Biochemist: The target is RNA polymerase subunit sigma-70 from Thomasclavelia ramosa.

Target sequence: MRIPKKNLTAEQSRIREDLENQLKYKGLDGKYFQDLVEDYIFLLVKKDTLQEDIDENGVRITTYNSKGLPIEKKNESYDLLLKYNQQMIKILEYLGIKPSENTVSGGSDDEL

Starting nanobody: EVQLVESGGGLVQAGGSLRLSCVASGIDVGLNAMAWYRQPPGNERDWVATIVGGVTLYADSVKGRFTVSRDNAKNTLYLQMNSLEPEDTATYYCWDVDTGIWGQGTLVTVSS

Modelled complex:
């Protein structure tokens, strides 16, 4: 079930590492916590793909009928994007991981 | 070439059950994000359920009544529909979210 690092972007890989480090800090080292992190990352990978589709094609897309005339329809990728976000938030809540409000020093490291 | 073939639709009385199948070729239903959508007569296509990695997601209107699952050995996606009501009448579509390919649909009619 673990996604190979070669199949993750650098950002996706850093997010997985950060989540795993937060679990380690909390002493949560069970298999089911690791499986929840992998569920989160799987959703993140698929969400990023959906976002790219929306960026290229928009919320409504044009297809063509058999006569070559344009037909506009809803891009289902937008619907799923919202649902993936909601589930990802639920996973973080279940893991007890909250965004840090003290990221001031963390952000300074990346400016170099 | 990716192909999705739905089956299992038909006429059923309210309160009844049906199981829809979606046999896939050209993809791996265990690795791809897979979804069920439905299009009621004269209406837009609505999201029903998604299975992605170890996660299943459901529209509120079907939660508790419908179950999405898959059999990786048969490369088949399922939708178990229980406690059917007339408003569940629709053409049901299997969708491979990763490739954007839709099946041809299978009609479900729920009589009162």

Structural biologist: All structures and binding effects here are predictions, presumably sensible guesses, but not measurements.

Biochemist: Numbering each chain sequentially, what does the binder's valine 97 to glycine do in CDR3?

Structural biologist: It gives a large predicted loss. Val97 rests against target Leu80, and without that hydrophobic side chain the nanobody has no reliable placement.

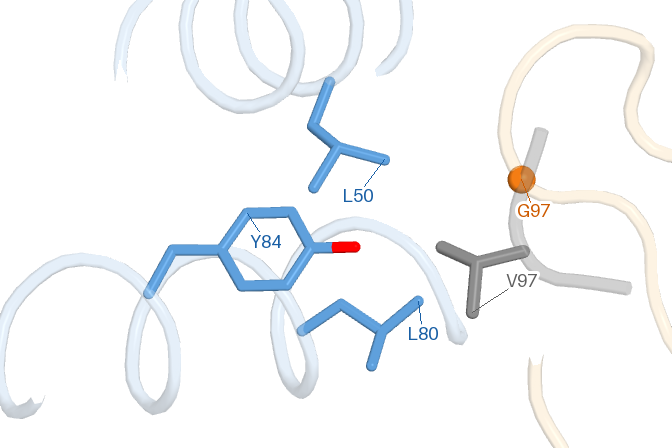
Valine 97 to glycine near target Leu80, with the old side chain gray, the new orange and target residues blue. These views use one predicted model apiece and draw its polar contacts as dashes; some don't hold up in repeat predictions, and the text doesn't count them.

Biochemist: And valine 55 to threonine, in CDR2?

Structural biologist: That is predicted to boost binding, and becomes the working design. Valine touches target Asp39, Leu43 and Gln87; threonine keeps only Gln87. A hydroxyl may suit these partly polar surroundings, though the contacts alone don't explain the gain.

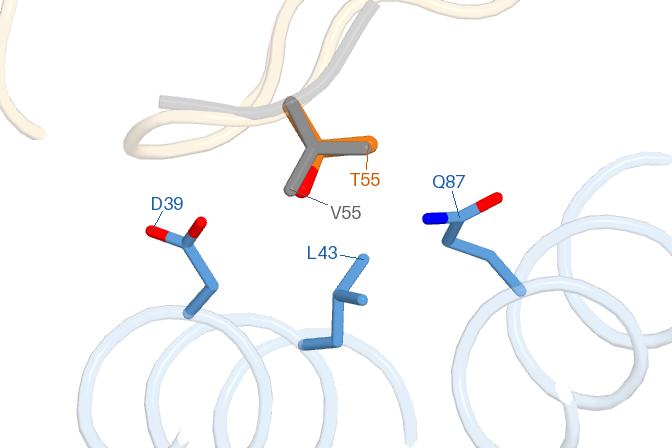
Valine 55 to threonine, with target Asp39, Leu43 and Gln87.

Biochemist: What about valine 52 to phenylalanine with threonine 55 to histidine?

Structural biologist: The mutant is far inferior by the score, and no convincing complex forms. Val52, in CDR2, nestles among target Phe42, Leu43, Lys46 and Tyr84. A ring may overcrowd that space, but either mutation could be responsible.

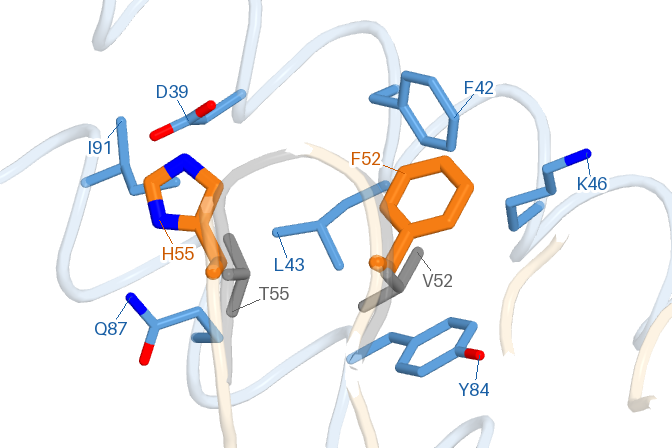
Valine 52 to phenylalanine and threonine 55 to histidine, overlaid on the earlier pose near target Phe42 and Gln87.

Biochemist: How does glycine 100 to lysine fare in CDR3?

Structural biologist: It brings a predicted gain and is kept. Glycine has no steady partner, whereas lysine reaches target Asp53, plausibly helped by its opposite charge, and hydrogen-bonds to Ser77. Elsewhere, binder Thr55 picks up target Leu43, binder Val97 loses target Leu50, and binder Arg45 is no longer near the target's like-charged Lys73.

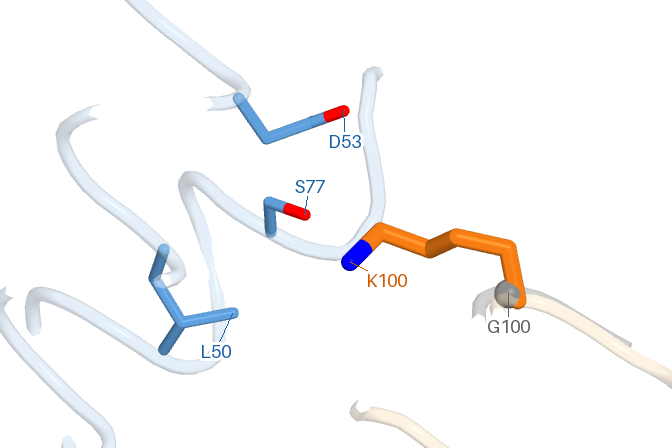
Glycine 100 to lysine, with target Leu50, Asp53 and Ser77.

Biochemist: What does valine 52 to tyrosine do?

Structural biologist: It is predicted to diminish binding sharply. Valine's fit against target Phe42 and its neighbours gives way to an uncertain pose, suggesting too little room for an aromatic ring.

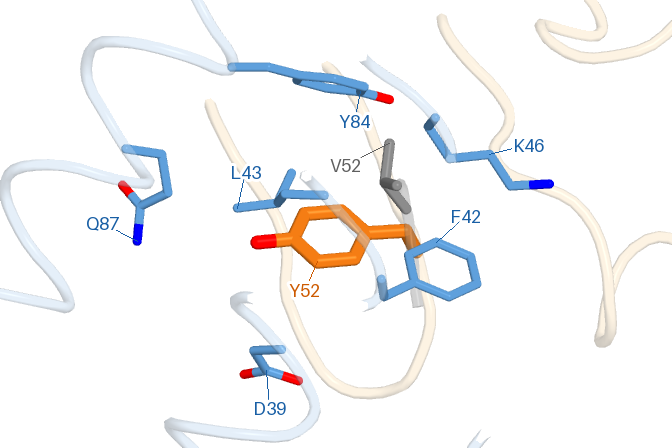
Valine 52 to tyrosine amid target Phe42, Leu43, Lys46 and Tyr84.

Biochemist: And threonine 55 to isoleucine?

Structural biologist: Predicted binding is about unchanged, so threonine stays. Isoleucine keeps target Gln87 and trades Leu43 for Asp39. Binder Thr50 gains contact with target Leu80 and Tyr84, hydrogen-bonding to the latter, without net benefit.

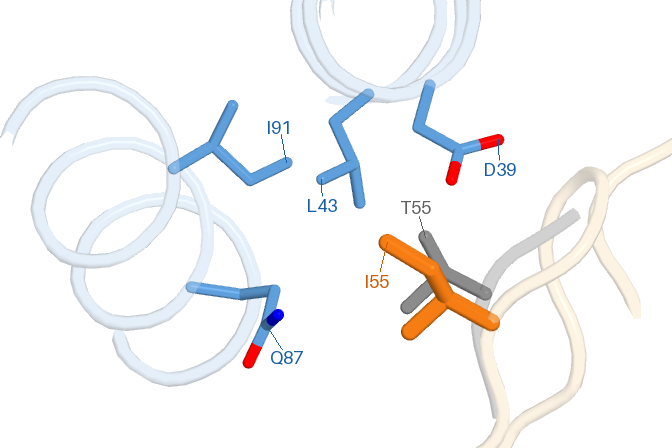
Threonine 55 to isoleucine beside target Asp39, Leu43 and Gln87.

Biochemist: What happens with aspartate 98 to tyrosine, in CDR3?

Structural biologist: There is a heavy predicted loss. Asp98 forms a salt bridge with target Lys46, which neutral tyrosine cannot replace, probably explaining why the mutant finds no dependable pose.

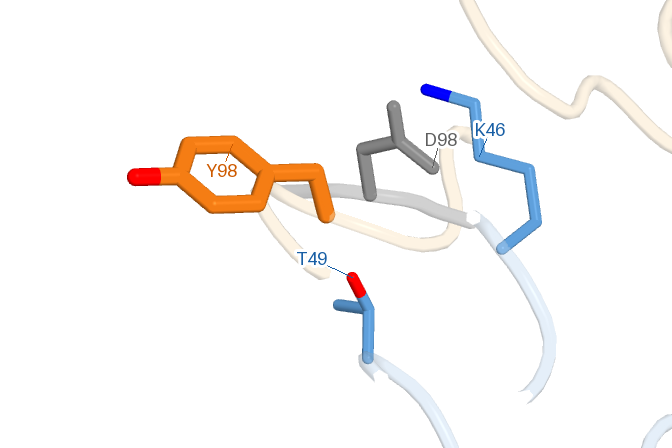
Aspartate 98 to tyrosine, overlaid on the earlier pose near target Lys46 and Thr49.

Biochemist: Take valine 52 to glutamate together with glycine 53 to isoleucine.

Structural biologist: By the score, that pair is far inferior, and its placement is uncertain. It puts charge into Val52's largely hydrophobic niche and bulk where Gly53 just brushes target Phe42. Either might do the damage.

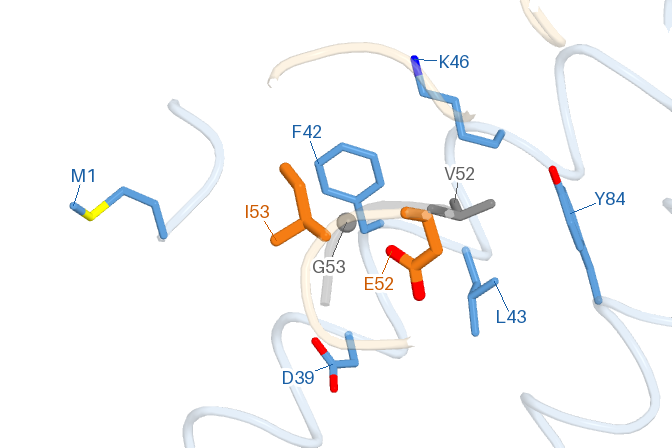
Valine 52 to glutamate and glycine 53 to isoleucine, overlaid on the earlier pose near target Phe42 and Leu43.

Biochemist: And valine 52 to proline?

Structural biologist: It is predicted to diminish binding greatly. Proline retains target Leu43 and Tyr84 but loses Phe42 and Lys46, and binder Leu31 loses its backbone hydrogen bond to Lys46. New contacts, including a hydrogen bond from binder Tyr37 to target Asp79, apparently cannot compensate.

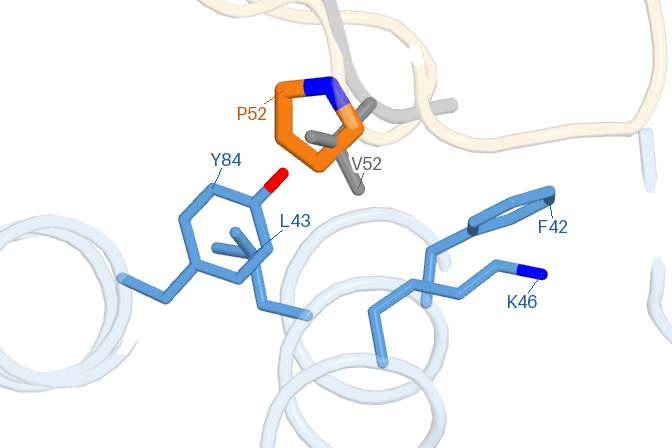
Valine 52 to proline among target Phe42, Leu43, Lys46 and Tyr84.

Biochemist: What of valine 97 to phenylalanine plus lysine 100 to tyrosine?

Structural biologist: They give a large predicted loss. The old residues meet target Leu80 and Asp53, respectively; with two rings there, no trustworthy pose emerges. Crowding and lost charge are both plausible causes.

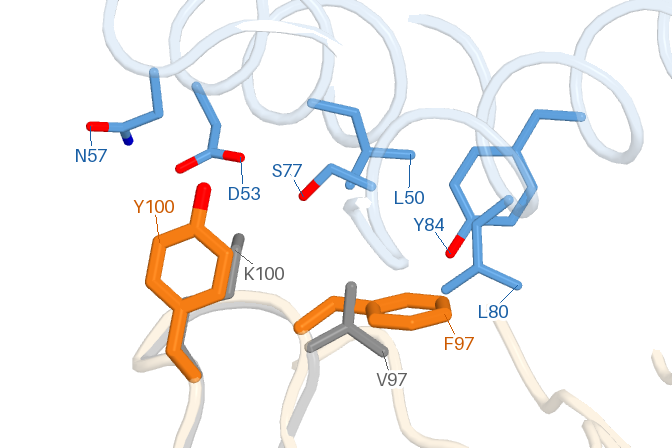
Valine 97 to phenylalanine and lysine 100 to tyrosine, overlaid on the earlier pose near target Asp53 and Leu80.

Biochemist: How about alanine 33 to glutamine, in CDR1, with valine 97 to glycine?

Structural biologist: This mutant is superior by the score, and both mutations enter the working design. Alanine only grazes target Lys46 and Tyr84. Glutamine lies against both, plus Leu50, and hydrogen-bonds to Thr49 and Tyr84. Binder Thr50 also gains target Tyr84, while Gly97 gives up Leu80. Since Gly97 alone fares badly in the starting design, glutamine may compensate for it or use the vacated room, but glutamine is untested alone.

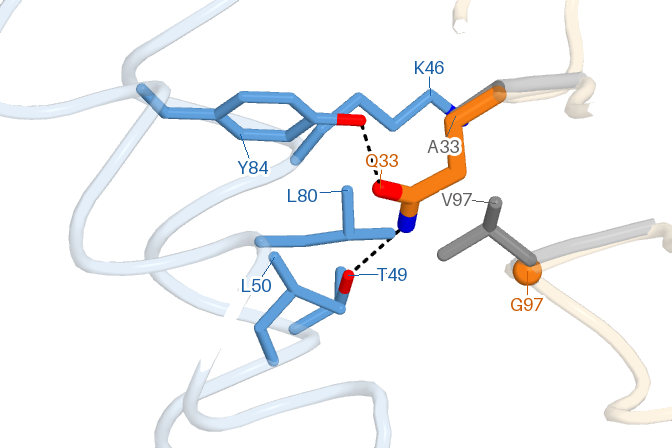
Alanine 33 to glutamine and valine 97 to glycine, with target Lys46, Thr49, Leu50, Leu80 and Tyr84.

Biochemist: What does lysine 100 to asparagine do?

Structural biologist: The predicted loss is large. Shorter and neutral, asparagine loses the contact with target Asp53, and binder Trp95 parts from target Glu76. Lysine's reach and charge both seem useful.

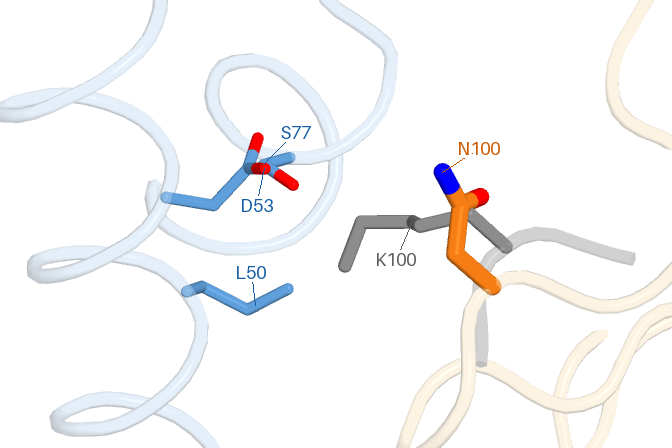
Lysine 100 to asparagine near target Asp53 and Ser77.

Biochemist: And the binder's glycine 53 to alanine?

Structural biologist: It is far inferior by the score. Glycine scarcely meets target Phe42, yet one added methyl leaves the pose unresolved. Perhaps space is tight, or the loop needs glycine's backbone freedom.

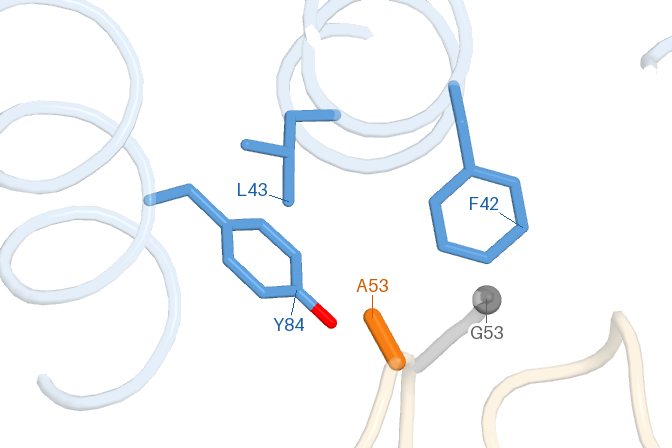
Glycine 53 to alanine, with target Phe42, Leu43 and Tyr84.

Biochemist: What about returning threonine 55 to valine?

Structural biologist: That is predicted to diminish binding steeply. The nanobody shifts, and valine touches target Asp39 instead of Leu43 and Gln87. The two side chains are similar in size, so the hydroxyl likely matters here.

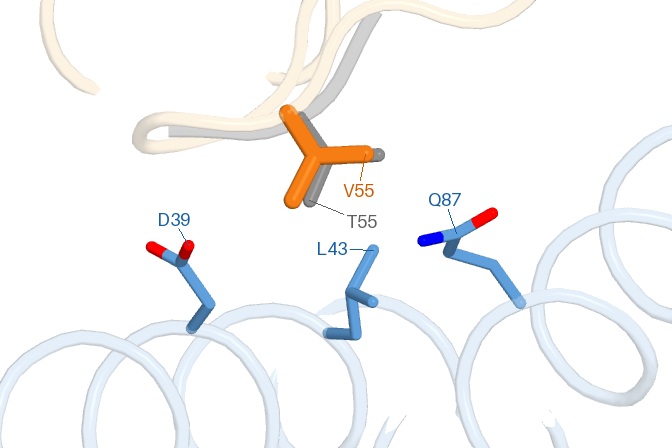
Threonine 55 to valine beside target Asp39, Leu43 and Gln87.

Biochemist: And glycine 54 to glutamate, in CDR2, with aspartate 98 to glutamate?

Structural biologist: Together they cause a large predicted loss. The pose moves, although Glu98 preserves the salt bridge to target Lys46 and Glu54, like glycine, only skims target Asp39. Repulsion from Asp39 or the longer side chain at 98 could be responsible.

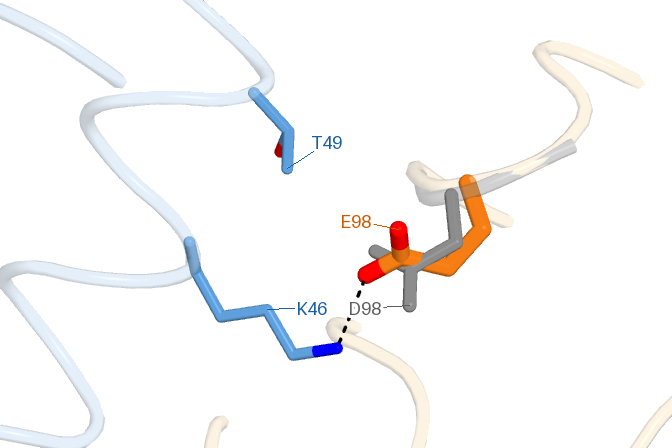
Aspartate 98 to glutamate, with target Lys46 and Thr49.

Biochemist: How does threonine 55 to lysine fare?

Structural biologist: It is far inferior by the score, with no credible placement. Threonine's spot against target Leu43 and Gln87 may not accommodate a long, charged side chain.

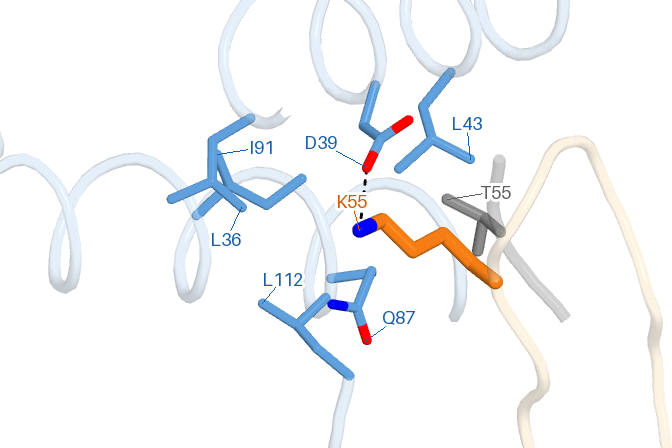
Threonine 55 to lysine near target Asp39, Leu43 and Gln87.

Biochemist: What about glycine 54 to leucine?

Structural biologist: It is predicted to diminish binding severely. Leucine turns a glancing touch on target Asp39 into packing and a backbone hydrogen bond, and binder Thr55 bonds to Asp39 too. These contacts don't explain the loss; the loop may be strained without glycine.

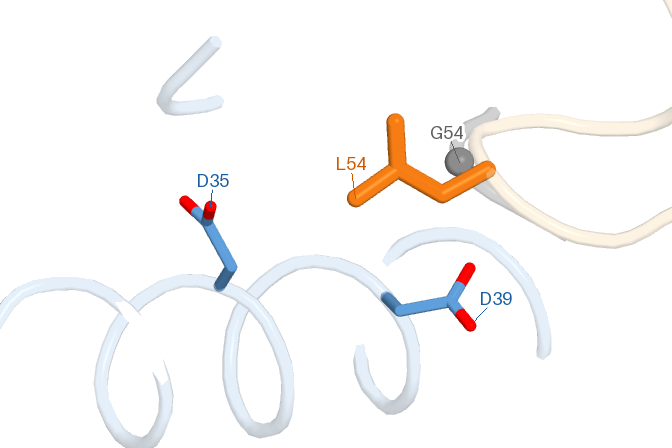
Glycine 54 to leucine, with target Asp35 and Asp39.

Biochemist: And the binder's glycine 53 to aspartate?

Structural biologist: That gives a large predicted loss. The light touch on target Phe42 gives way to an unsettled pose. Since alanine also fares badly, losing glycine probably matters more than adding charge.

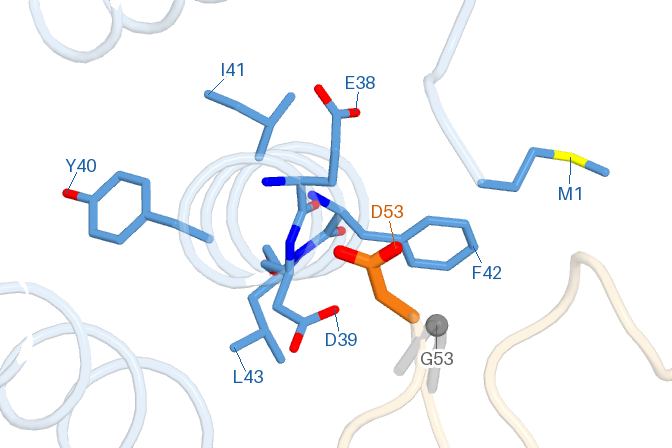
Glycine 53 to aspartate, overlaid on the earlier pose near target Glu38, Asp39 and Phe42.

Biochemist: Which design is best overall?

Structural biologist: The working design with Gln33, Thr55, Gly97 and Lys100, far superior to the start by the score and with a confidently predicted interface.

Its sequence: EVQLVESGGGLVQAGGSLRLSCVASGIDVGLNQMAWYRQPPGNERDWVATIVGGTTLYADSVKGRFTVSRDNAKNTLYLQMNSLEPEDTATYYCWDGDTKIWGQGTLVTVSS

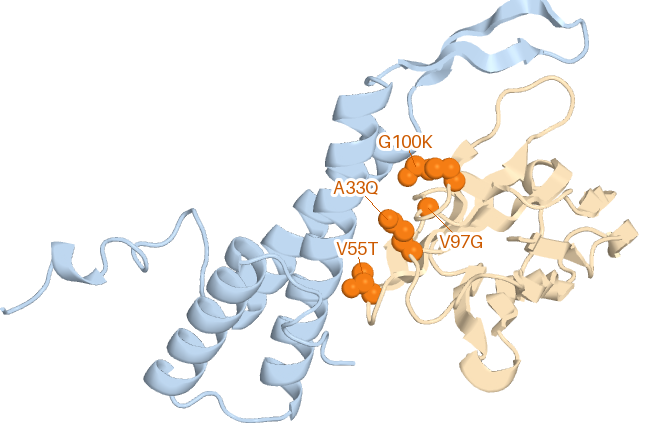
The final complex, with the target pale blue, the binder pale orange and side chains differing from the start as orange spheres.

Biochemist: So what does this target want from a binder?

Structural biologist: The predictions favor compact, hydrophobic Val52 against target Phe42, Leu43, Lys46 and Tyr84, with polar partners nearby: Gln33, paired with Gly97, hydrogen-bonding to target Thr49 and Tyr84; acidic Asp98 at target Lys46; and long, basic Lys100 at target Asp53. Position 55 suits threonine, with isoleucine comparable.

Unvaried binder residues complete the interface: Leu31 meets target Met1 and Lys46, Thr50 and Leu57 meet target Tyr84, and aromatic Tyr37, Trp47, Trp95 and Trp102 cover target Glu76, Leu80 and Lys83.

The predictions disfavor rings at binder position 52, valine or lysine at 55, removing the charges at 98 and 100, Gly97 on its own, and replacing Gly53 or Gly54, even when that adds contacts.